Antibody Fv design against a Hyphomicrobium DUF768 protein

The target was a small DUF768 domain-containing protein from an unclassified Hyphomicrobium. Its site was a largely helical surface with adjoining loops, where aliphatic side chains lay among threonines and charged residues.

Target sequence: MSTRTTKFLTDWLRWHVVGRVASAEDIPALAAKCLHDAWSEGISRYDLEGAVGSLEDCIREGLLQVKK

Starting Fv: VH: QVQLVQSGAEVKKPGSSVKVSCKASGGTLRIFAVGWVRQAPGQGLEWVGSVFSPLDTTNYARKFQGRVTITADKSSNIAYMELTSLRFEDTAVYYCARGFVFFDDDSDDPIYGGMFVWGQGTTVTVSS VL: QSALTQPPSASGSPGQSVTISCTGTYNDIGRHNYVSWYQQHAGKVPKLMIFEVSNRPSGVPDRFSGSKSGNTASLTVSGLQAEDEADYYCSSYDRSERVTVFGGGTKLTVL

Structure prediction before any mutation:
């Protein structure tokens, strides 16, 4: 797994998922925004999913971590 | 809901080894670090070490280096902590915990900021 | 020995506020914002109350707040309630040792 891609994704999840009020209905929008932000950094969907598998499942797991 | 379920209590002799397991349910270990924290009877929390499996990065507290190995099996969602050359003072409850990592600009080392989910603890007793 | 110094005990009456300090160094508190606070009731597992100095996880009451000044982090519990009686641990990243460290813990008593 690329260190650059891993750092991008962990920082992105920190800012957009951890400690935020969000739900499963937000996952498609969060995934779309993640891909957009990643593209701005030169990181493709292929790079992200090579690192973590399904991006949407990764976001779902992040939301489950912070559930009340 | 994510739960961490740890293996059962262990009674060990000095000089032996113990391997404690920590299985995640309701999620995977893909982007999260698993940390291990111990608590001796009547004492505070003490960091043992961690694994961040996306990068195969481990960090061990200095006092455990050479005696501890922490691993994660992403396919089974199980993390392990093995502690060797057991001493009487290793008697403690061993917790696994899971949380997000941070990176700073100076290094590729994962930094563990907060552990959101904790296992129930595994009592390890070292006695002769 | 604990890398982070906490008072061994603190107390307050119901409805009052109590502040627990956590003092370290530049390399473990002053330099960055990775301080966390954990609550542990007797016989129970620790629970994350505060992360990144001042953020509350979902489900933690807003009467728990965190702050930092210099090399000292603080946990403030306002509107103190009986169920707040527990041990409290601060935690941070020690940049010089490159590991997580904990404070020695503070036993909070509600009078």
């Amino acid at each position: 797994m690329s260190t650059r891609t891993t750092k991008f994704l962990t920082d992105w999840l920190r800012w957009h998922v951890v400690g935020r009020v969000a739900s499963a209905e937000d996952i498609p929008a969060l995934a779309a925004k993640c891909l957009h932000d990643a593209w701005s950094e030169g990181i493709s969907r292929y790079d992200l999913e090579g690192a973590v598998g399904s991006l949407e499942d990764c976001i779902r797991e992040g939301l489950l971590q912070v559930k009340k | 809901q994510v739960q961490l379920v740890q293996s059962g209590a262990e009674v060990k002799k000095p000089g032996s080894s113990v391997k404690v397991s920590c299985k995640a349910s309701g999620g995977t270990l893909r982007i999260f670090a698993v940390g291990w924290v111990r608590q001796a009877p009547g004492q505070g929390l003490e960091w043992v070490g961690s694994v961040f499996s996306p990068l195969d990065t481990t960090n061990y507290a200095r006092k455990f280096q050479g005696r501890v190995t922490i691993t994660a099996d992403k396919s089974s969602n199980i993390a392990y902590m093995e502690l060797t050359s057991l001493r009487f003072e290793d008697t403690a409850v061993y917790y696994c915990a899971r949380g997000f990592v941070f990176f700073d600009d100076d290094s590729d080392d994962p930094i563990y900021g907060g552990m959101f989910v904790w296992g129930q603890g595994t009592t390890v007793t070292v006695s002769s | 020995q604990s890398a982070l110094t906490q008072p061994p005990s603190a107390s307050g009456s119901p409805g009052q506020s109590v502040t627990i300090s956590c003092t370290g160094t530049y390399n473990d508190i002053g330099r960055h914002n990775y301080v966390s606070w954990y609550q542990q009731h007797a016989g129970k597992v620790p629970k994350l109350m505060i992360f990144e100095v001042s953020n509350r996880p979902s489900g933690v009451p807003d009467r728990f707040s965190g702050s930092k000044s210099g090399n000292t982090a603080s946990l403030t519990v306002s509107g103190l309630q009986a169920e707040d009686e527990a041990d409290y641990y601060c935690s941070s990243y020690d940049r010089s040792e490159r590991v997580t460290v904990f404070g020695g813990g503070t036993k909070l008593t509600v009078l």

HC and LC mark the binder's heavy and light chains, each numbered sequentially rather than by an antibody scheme. At the start, all three HC CDR loops met the target, as did LC CDR2 and the framework beside it. Structures and binding effects alike were computed by a model, not measured. Each round was compared with the current lead, initially the starting Fv.

1. HC Gly27, in CDR1, which only grazed target Glu61, was changed to Lys. Predicted affinity stayed about level, and the change was not kept. The model could not place the variant reliably, so there was no evidence that the new positive charge paired with the glutamate.

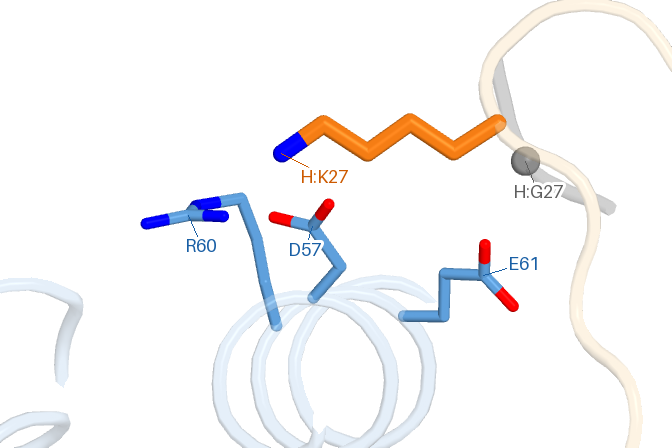
HC Gly27 to Lys, overlaid on the earlier pose, with the old residue gray, the new one orange and target Asp57, Arg60 and Glu61 blue. The close-ups each come from a single predicted structure, whose polar contacts are dashed; the description keeps to bonds found in a majority of the models.

2. HC Phe100 to Leu replaced a CDR3 ring that lay against target Leu13, Val18, Gly62 and Val66. The predicted effect was neutral, and Phe stayed. Leucine held on to target Leu13 and Val18 and reached Arg14, suggesting that a smaller hydrophobic side chain could cover enough of this patch.

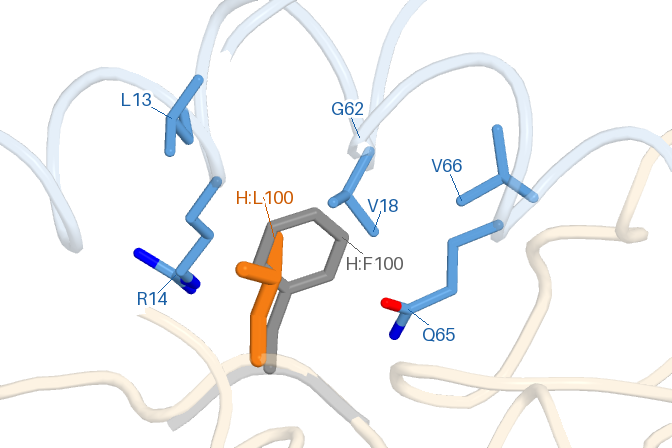
HC Phe100 to Leu, with target Leu13, Arg14, Val18, Gly62, Gln65 and Val66.

3. HC Arg30 to Ser shortened a CDR1 residue that hydrogen-bonded to the backbone of target Val52. By the model, the variant was about as likely to bind, and it was set aside. Serine made no lasting contact, but neighbouring HC Ile31 picked up target Leu9 and Thr10, which may have offset the lost bond.

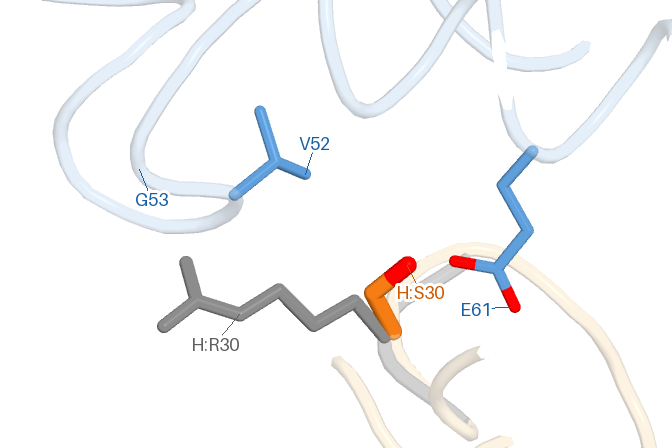
HC Arg30 to Ser, near target Val52, Gly53 and Glu61.

4. HC Phe103, a CDR3 residue resting on target Lys7, was changed to Glu. This was expected to hurt and was dropped. No dependable pose emerged. Lysine has a long hydrocarbon stem beneath its charge, and a ring covering that stem may have been worth more than an exposed opposite charge.

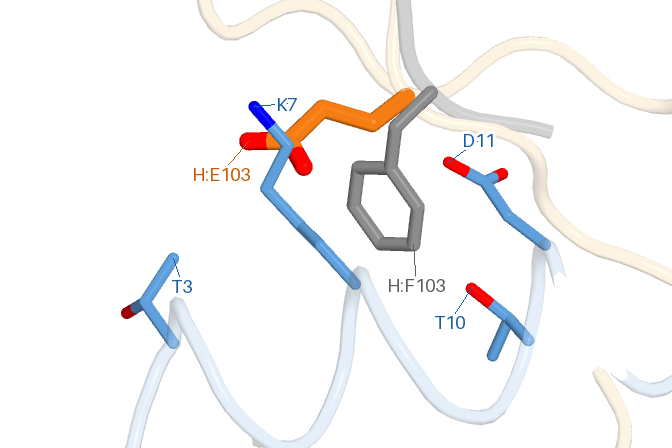
HC Phe103 to Glu, overlaid on the earlier pose, with target Thr3, Lys7, Thr10 and Asp11.

5. This round combined HC Arg30 to Tyr with HC Phe32 to Asn. The arginine had bonded to the target Val52 backbone, while the phenylalanine lay against target Glu61 and Gln65. Predicted affinity fell, and neither change was kept. The resulting geometry was uncertain. Losing the ring at HC position 32 was a plausible cause, but the two effects could not be separated.

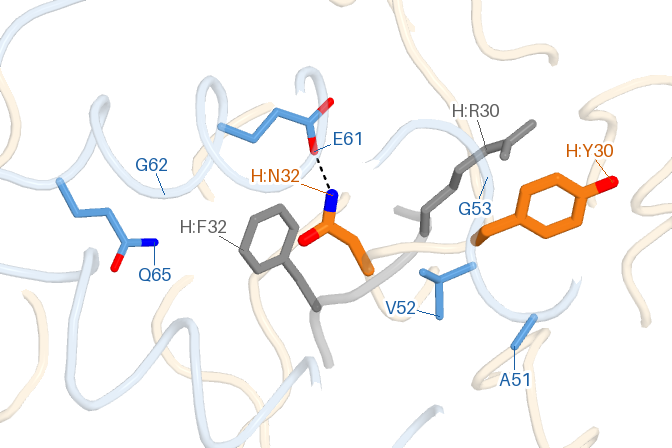
HC Arg30 to Tyr and HC Phe32 to Asn, with target Val52, Glu61 and Gln65 among the residues shown.

6. HC Arg30 to Val put a short, branched side chain in place of the one bonded to target Val52. The variant was predicted to bind about as well, and the current lead stood. Its contacts could not be assigned, but together with the serine result it suggested that the arginine's charge was dispensable.

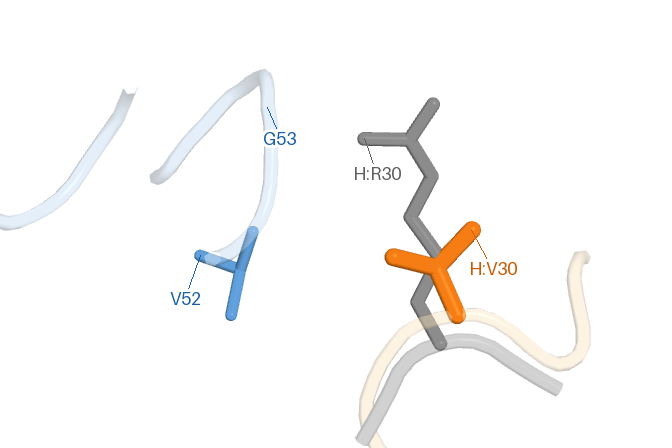
HC Arg30 to Val, beside target Val52 and Gly53.

7. LC Glu97 to Leu altered a CDR3 position with no persistent target contact. Predicted affinity hardly moved, so Glu remained. Leucine also stayed clear of the target. Elsewhere, HC Arg30 lost its bond to target Val52 and HC Val101 left target Thr10, at no evident cost.

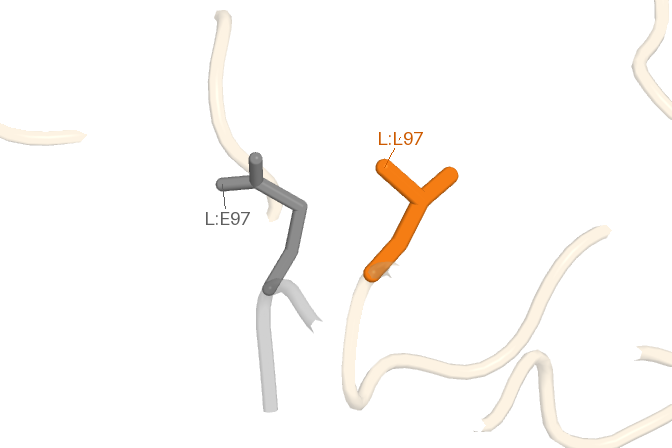
LC Glu97 to Leu, with no target residue near enough to show.

8. HC Phe32 to Leu exchanged the CDR1 ring on target Glu61 and Gln65 for an aliphatic group. The variant was less likely to bind, by the model, and was discarded. Its pose was unresolved. Taken with round 5, the result suggested that this spot needed a broad, flat ring and that hydrophobicity alone was insufficient.

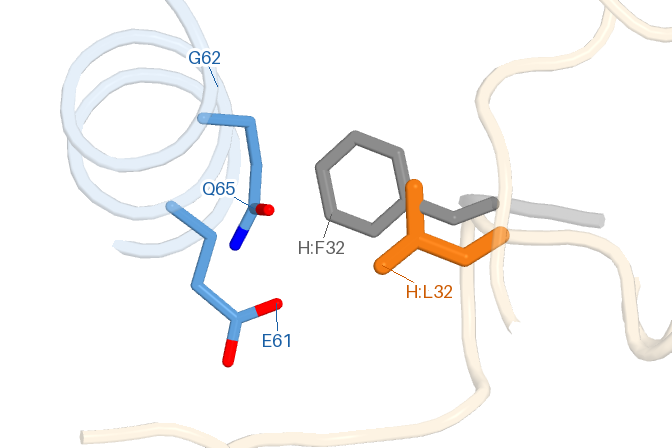
HC Phe32 to Leu, with target Glu61, Gly62 and Gln65.

9. HC Ser107, in CDR3 and just within reach of target Lys7, was changed to Thr. This was expected neither to help nor to hurt, and it was not adopted. Threonine found no stable partner, and HC Val101 lost contact with target Thr10. The position was probably too peripheral for an added methyl group to matter.

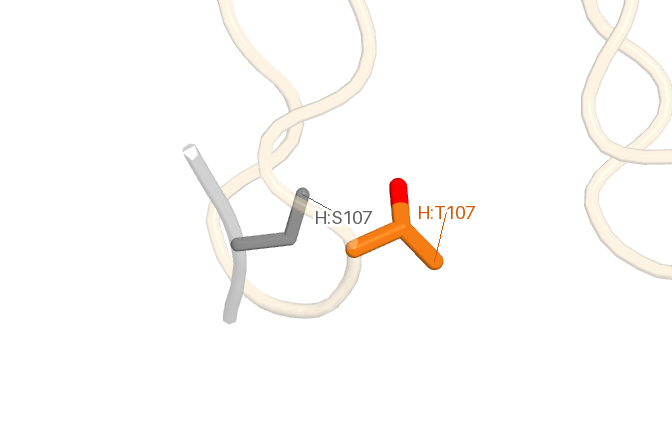
HC Ser107 to Thr, with the old binder overlaid on the new pose and no target residue in range.

10. HC Phe52 to Ser removed a CDR2 ring that sat on target Thr6. Predicted affinity was essentially unchanged, and Phe was retained. Serine did not engage the target, implying that the ring's contact contributed little in this design.

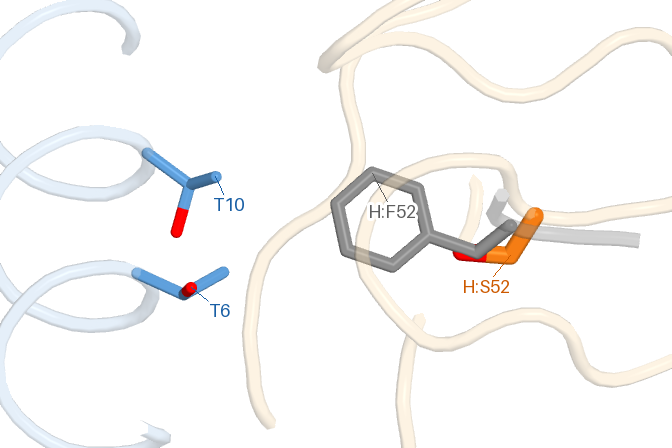
HC Phe52 to Ser, near target Thr6 and Thr10.

11. HC Leu55, which covered target Thr3 and Thr6 from CDR2, was changed to Gly. The predicted effect was negative, so Leu stayed. The model gave no trustworthy pose. Glycine has no side chain to meet the threonine methyl groups, and it may also have loosened the loop.

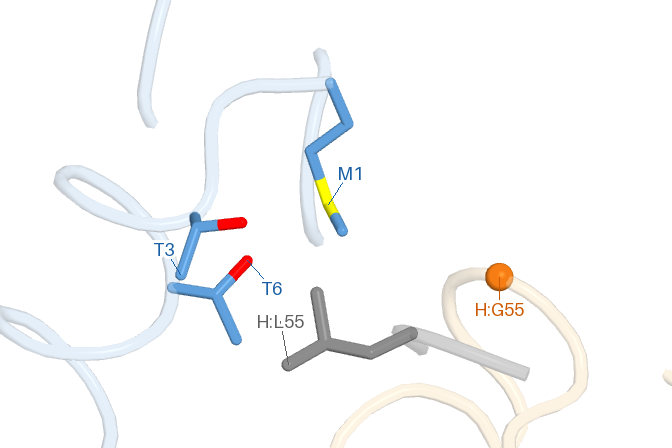
HC Leu55 to Gly, with target Met1, Thr3 and Thr6.

12. HC Phe103 to Trp enlarged the ring on target Lys7. The variant was predicted to bind better and became the current lead. Tryptophan spanned target Thr6, Lys7 and Thr10 and hydrogen-bonded to Thr10. An indole offers both a wide face and an NH donor, which probably suited this partly polar stretch of helix.

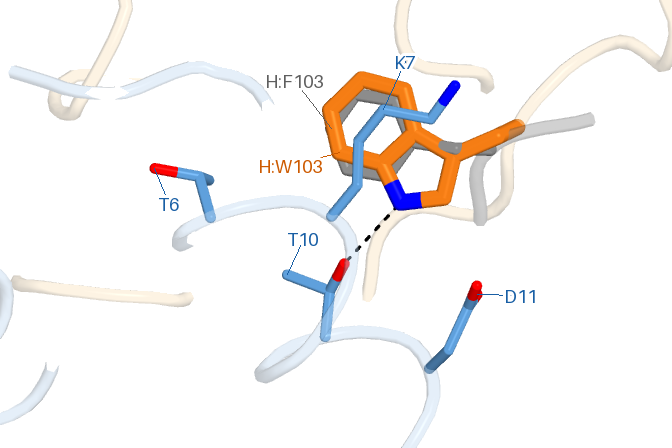
HC Phe103 to Trp, with target Thr6, Lys7, Thr10 and Asp11.

13. HC Arg30, still bonded to the target Val52 backbone, was changed to Gly. Predicted affinity fell, and the change was rejected. Glycine had no regular partner, HC Thr28 slipped off target Glu61, and HC Phe100 left target Gly62. Meanwhile HC Phe52 gained target Thr10 and LC Ser58 gained target Val66. Since Ser and Val had been tolerated in the earlier lead, extra loop flexibility was a likelier cause than the missing bond.

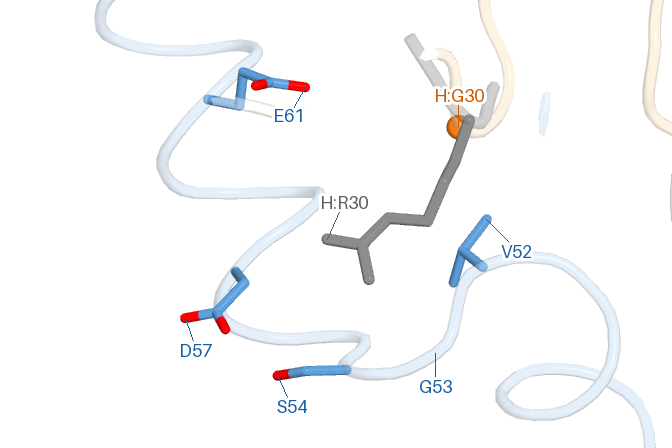
HC Arg30 to Gly, with target Val52, Gly53, Ser54, Asp57 and Glu61.

14. HC Phe100 to Tyr added a hydroxyl to the ring then touching target Leu13, Val18 and Gly62. Predicted affinity rose sharply, and the change was carried forward. Tyrosine lay against target Arg14 and Val18, while HC Phe52 gained target Thr10 and HC Leu55 gained target Thr3. HC Trp103 left target Thr6, and the salt bridge from HC Asp108 to target Lys7 broke. A polar-tipped ring may have seated the binder better, but leucine had also reached Arg14 and no tyrosine hydrogen bond to the target appeared, so the contacts did not explain the size of the gain.

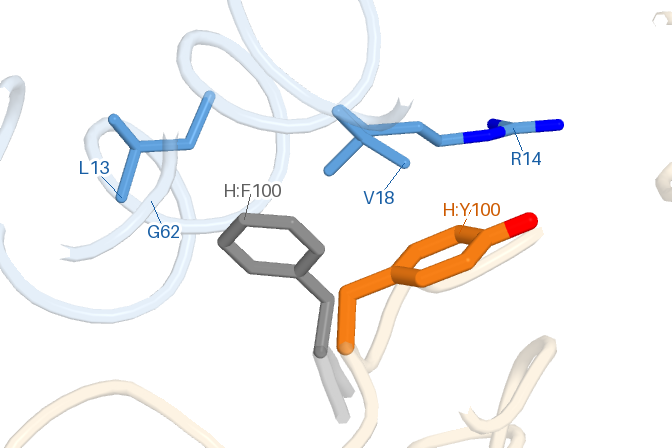
HC Phe100 to Tyr, with target Leu13, Arg14, Val18 and Gly62.

15. HC Gly27 to Ala was paired with HC Phe52 to Ile. The glycine had skimmed target Glu61, and the ring now covered target Thr6 and Thr10. The variant was predicted to bind far worse, and both changes were dropped. Its placement was too uncertain to read. Branched isoleucine may have fitted poorly against the helix where small serine had been tolerated, but neither change was tested alone.

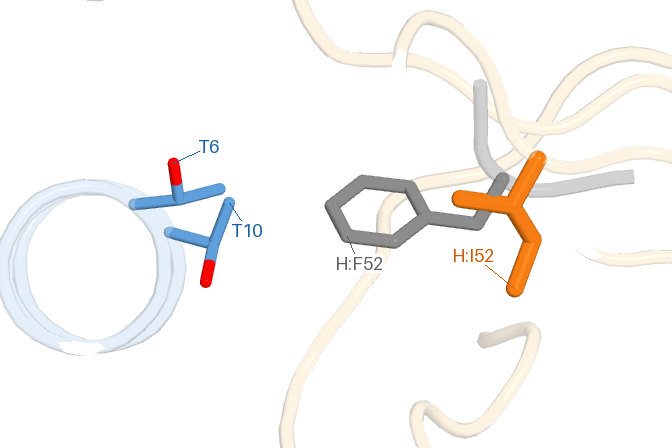
HC Phe52 to Ile, beside target Thr6 and Thr10.

16. HC Gly27 to Thr was paired with LC Ser58 to Tyr. The glycine lay at the edge of target Glu61, while the CDR2 serine touched target Arg20 and Val21 and bonded to the target Gly19 backbone through its own backbone and hydroxyl. The predicted effect was positive, and both entered the current lead. Threonine formed backbone and side-chain hydrogen bonds with target Glu61, and tyrosine kept the backbone pairing with Gly19 and the Val21 contact. HC Thr28 lost a hydrogen bond to target Glu61, and HC Val101 left target Thr10. The threonine's bonds, a broader ring on Val21 or both could have been responsible.

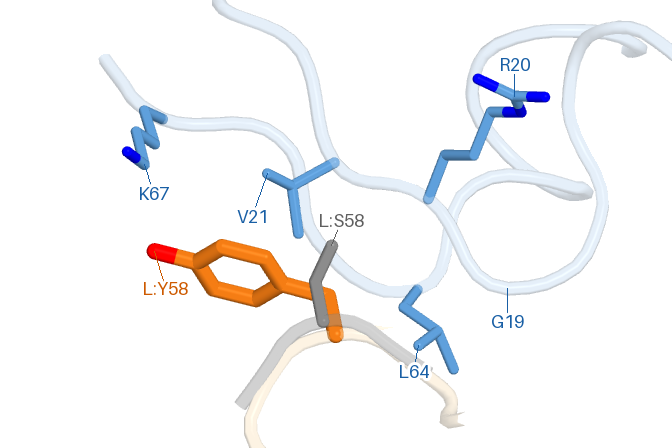
LC Ser58 to Tyr, with target Gly19, Arg20, Val21, Leu64 and Lys67.

17. HC Phe116, a CDR3 residue lying over target Val18 and Gly19, was changed to His. By the model, the variant was much less likely to bind, and Phe stayed. Histidine only brushed target Val18, Gly19 and Leu64. HC Thr27 lost its backbone bond to target Glu61, and HC Leu55 left target Thr6. The smaller, more polar ring probably covered this nonpolar patch poorly, outweighing renewed bonds from HC Trp103 to target Thr10 and HC Asp108 to target Lys7.

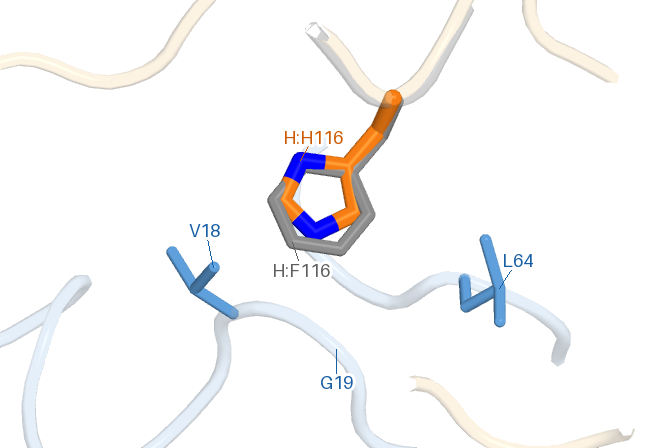
HC Phe116 to His, with target Val18, Gly19 and Leu64.

18. HC Phe102 to Ile replaced the CDR3 ring alongside target Arg14. This was expected to help and was adopted. Isoleucine kept that contact, while HC Val101 returned to target Thr10 and HC Trp103 recovered its hydrogen bond there, which had lapsed in the current lead. The more compact side chain may have let both neighbours settle against the helix.

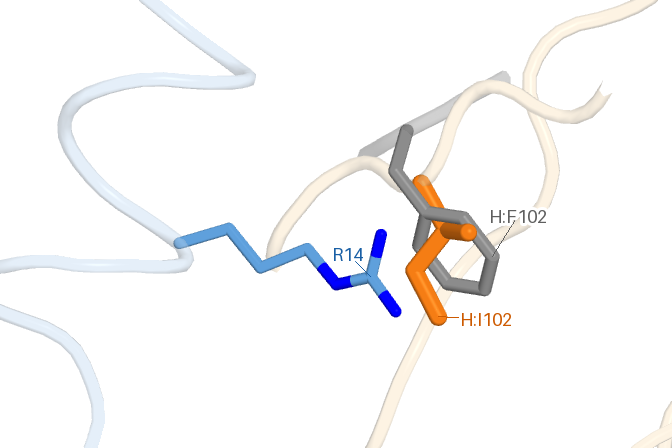
HC Phe102 to Ile, beside target Arg14.

The best design was the lead from round 18, which had a confidently modelled interface and was predicted to bind far better than the start. It carried HC Gly27 to Thr, HC Phe100 to Tyr, HC Phe102 to Ile, HC Phe103 to Trp and LC Ser58 to Tyr.

Final Fv: VH: QVQLVQSGAEVKKPGSSVKVSCKASGTTLRIFAVGWVRQAPGQGLEWVGSVFSPLDTTNYARKFQGRVTITADKSSNIAYMELTSLRFEDTAVYYCARGYVIWDDDSDDPIYGGMFVWGQGTTVTVSS VL: QSALTQPPSASGSPGQSVTISCTGTYNDIGRHNYVSWYQQHAGKVPKLMIFEVSNRPYGVPDRFSGSKSGNTASLTVSGLQAEDEADYYCSSYDRSERVTVFGGGTKLTVL

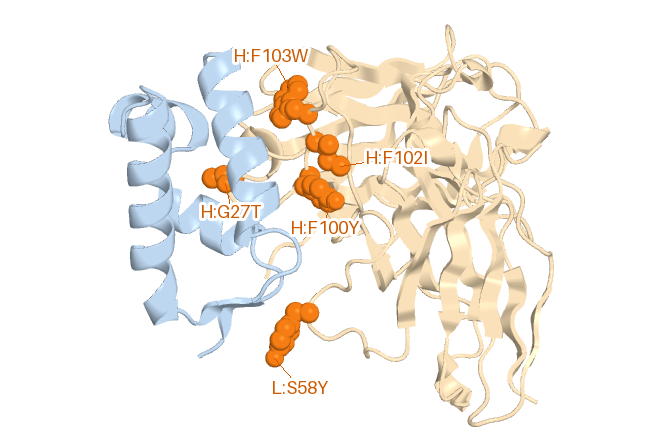
The final complex, with the target pale blue, the binder pale orange and the side chains that differ from the start as orange spheres.

The predictions favored a binder centred on a largely hydrophobic HC CDR3. That meant HC Tyr100 against target Arg14 and Val18, compact HC Ile102 beside Arg14, HC Trp103 covering Lys7 and bonding to Thr10, and nonpolar HC Phe116 over Val18 and Gly19. Around this core they favored an aromatic HC Phe32 near target Gly62 and an aliphatic HC Leu55 on target Thr3 and Thr6. HC Thr27, bonded to target Glu61, and LC Tyr58, on target Val21, were supported only as a pair. HC Ile31 on target Leu13 and Val52, and the salt bridge from LC Glu52 to target Arg14, appeared in both the starting and final models but went untested.

The predictions argued against glycine at HC positions 30 and 55, leucine at HC 32, glutamate at HC 103, histidine at HC 116, and the combination of HC Ala27 with HC Ile52. In the core, they rewarded polar groups that came on a ring at least as large as the original, and penalized those that came at the expense of nonpolar surface.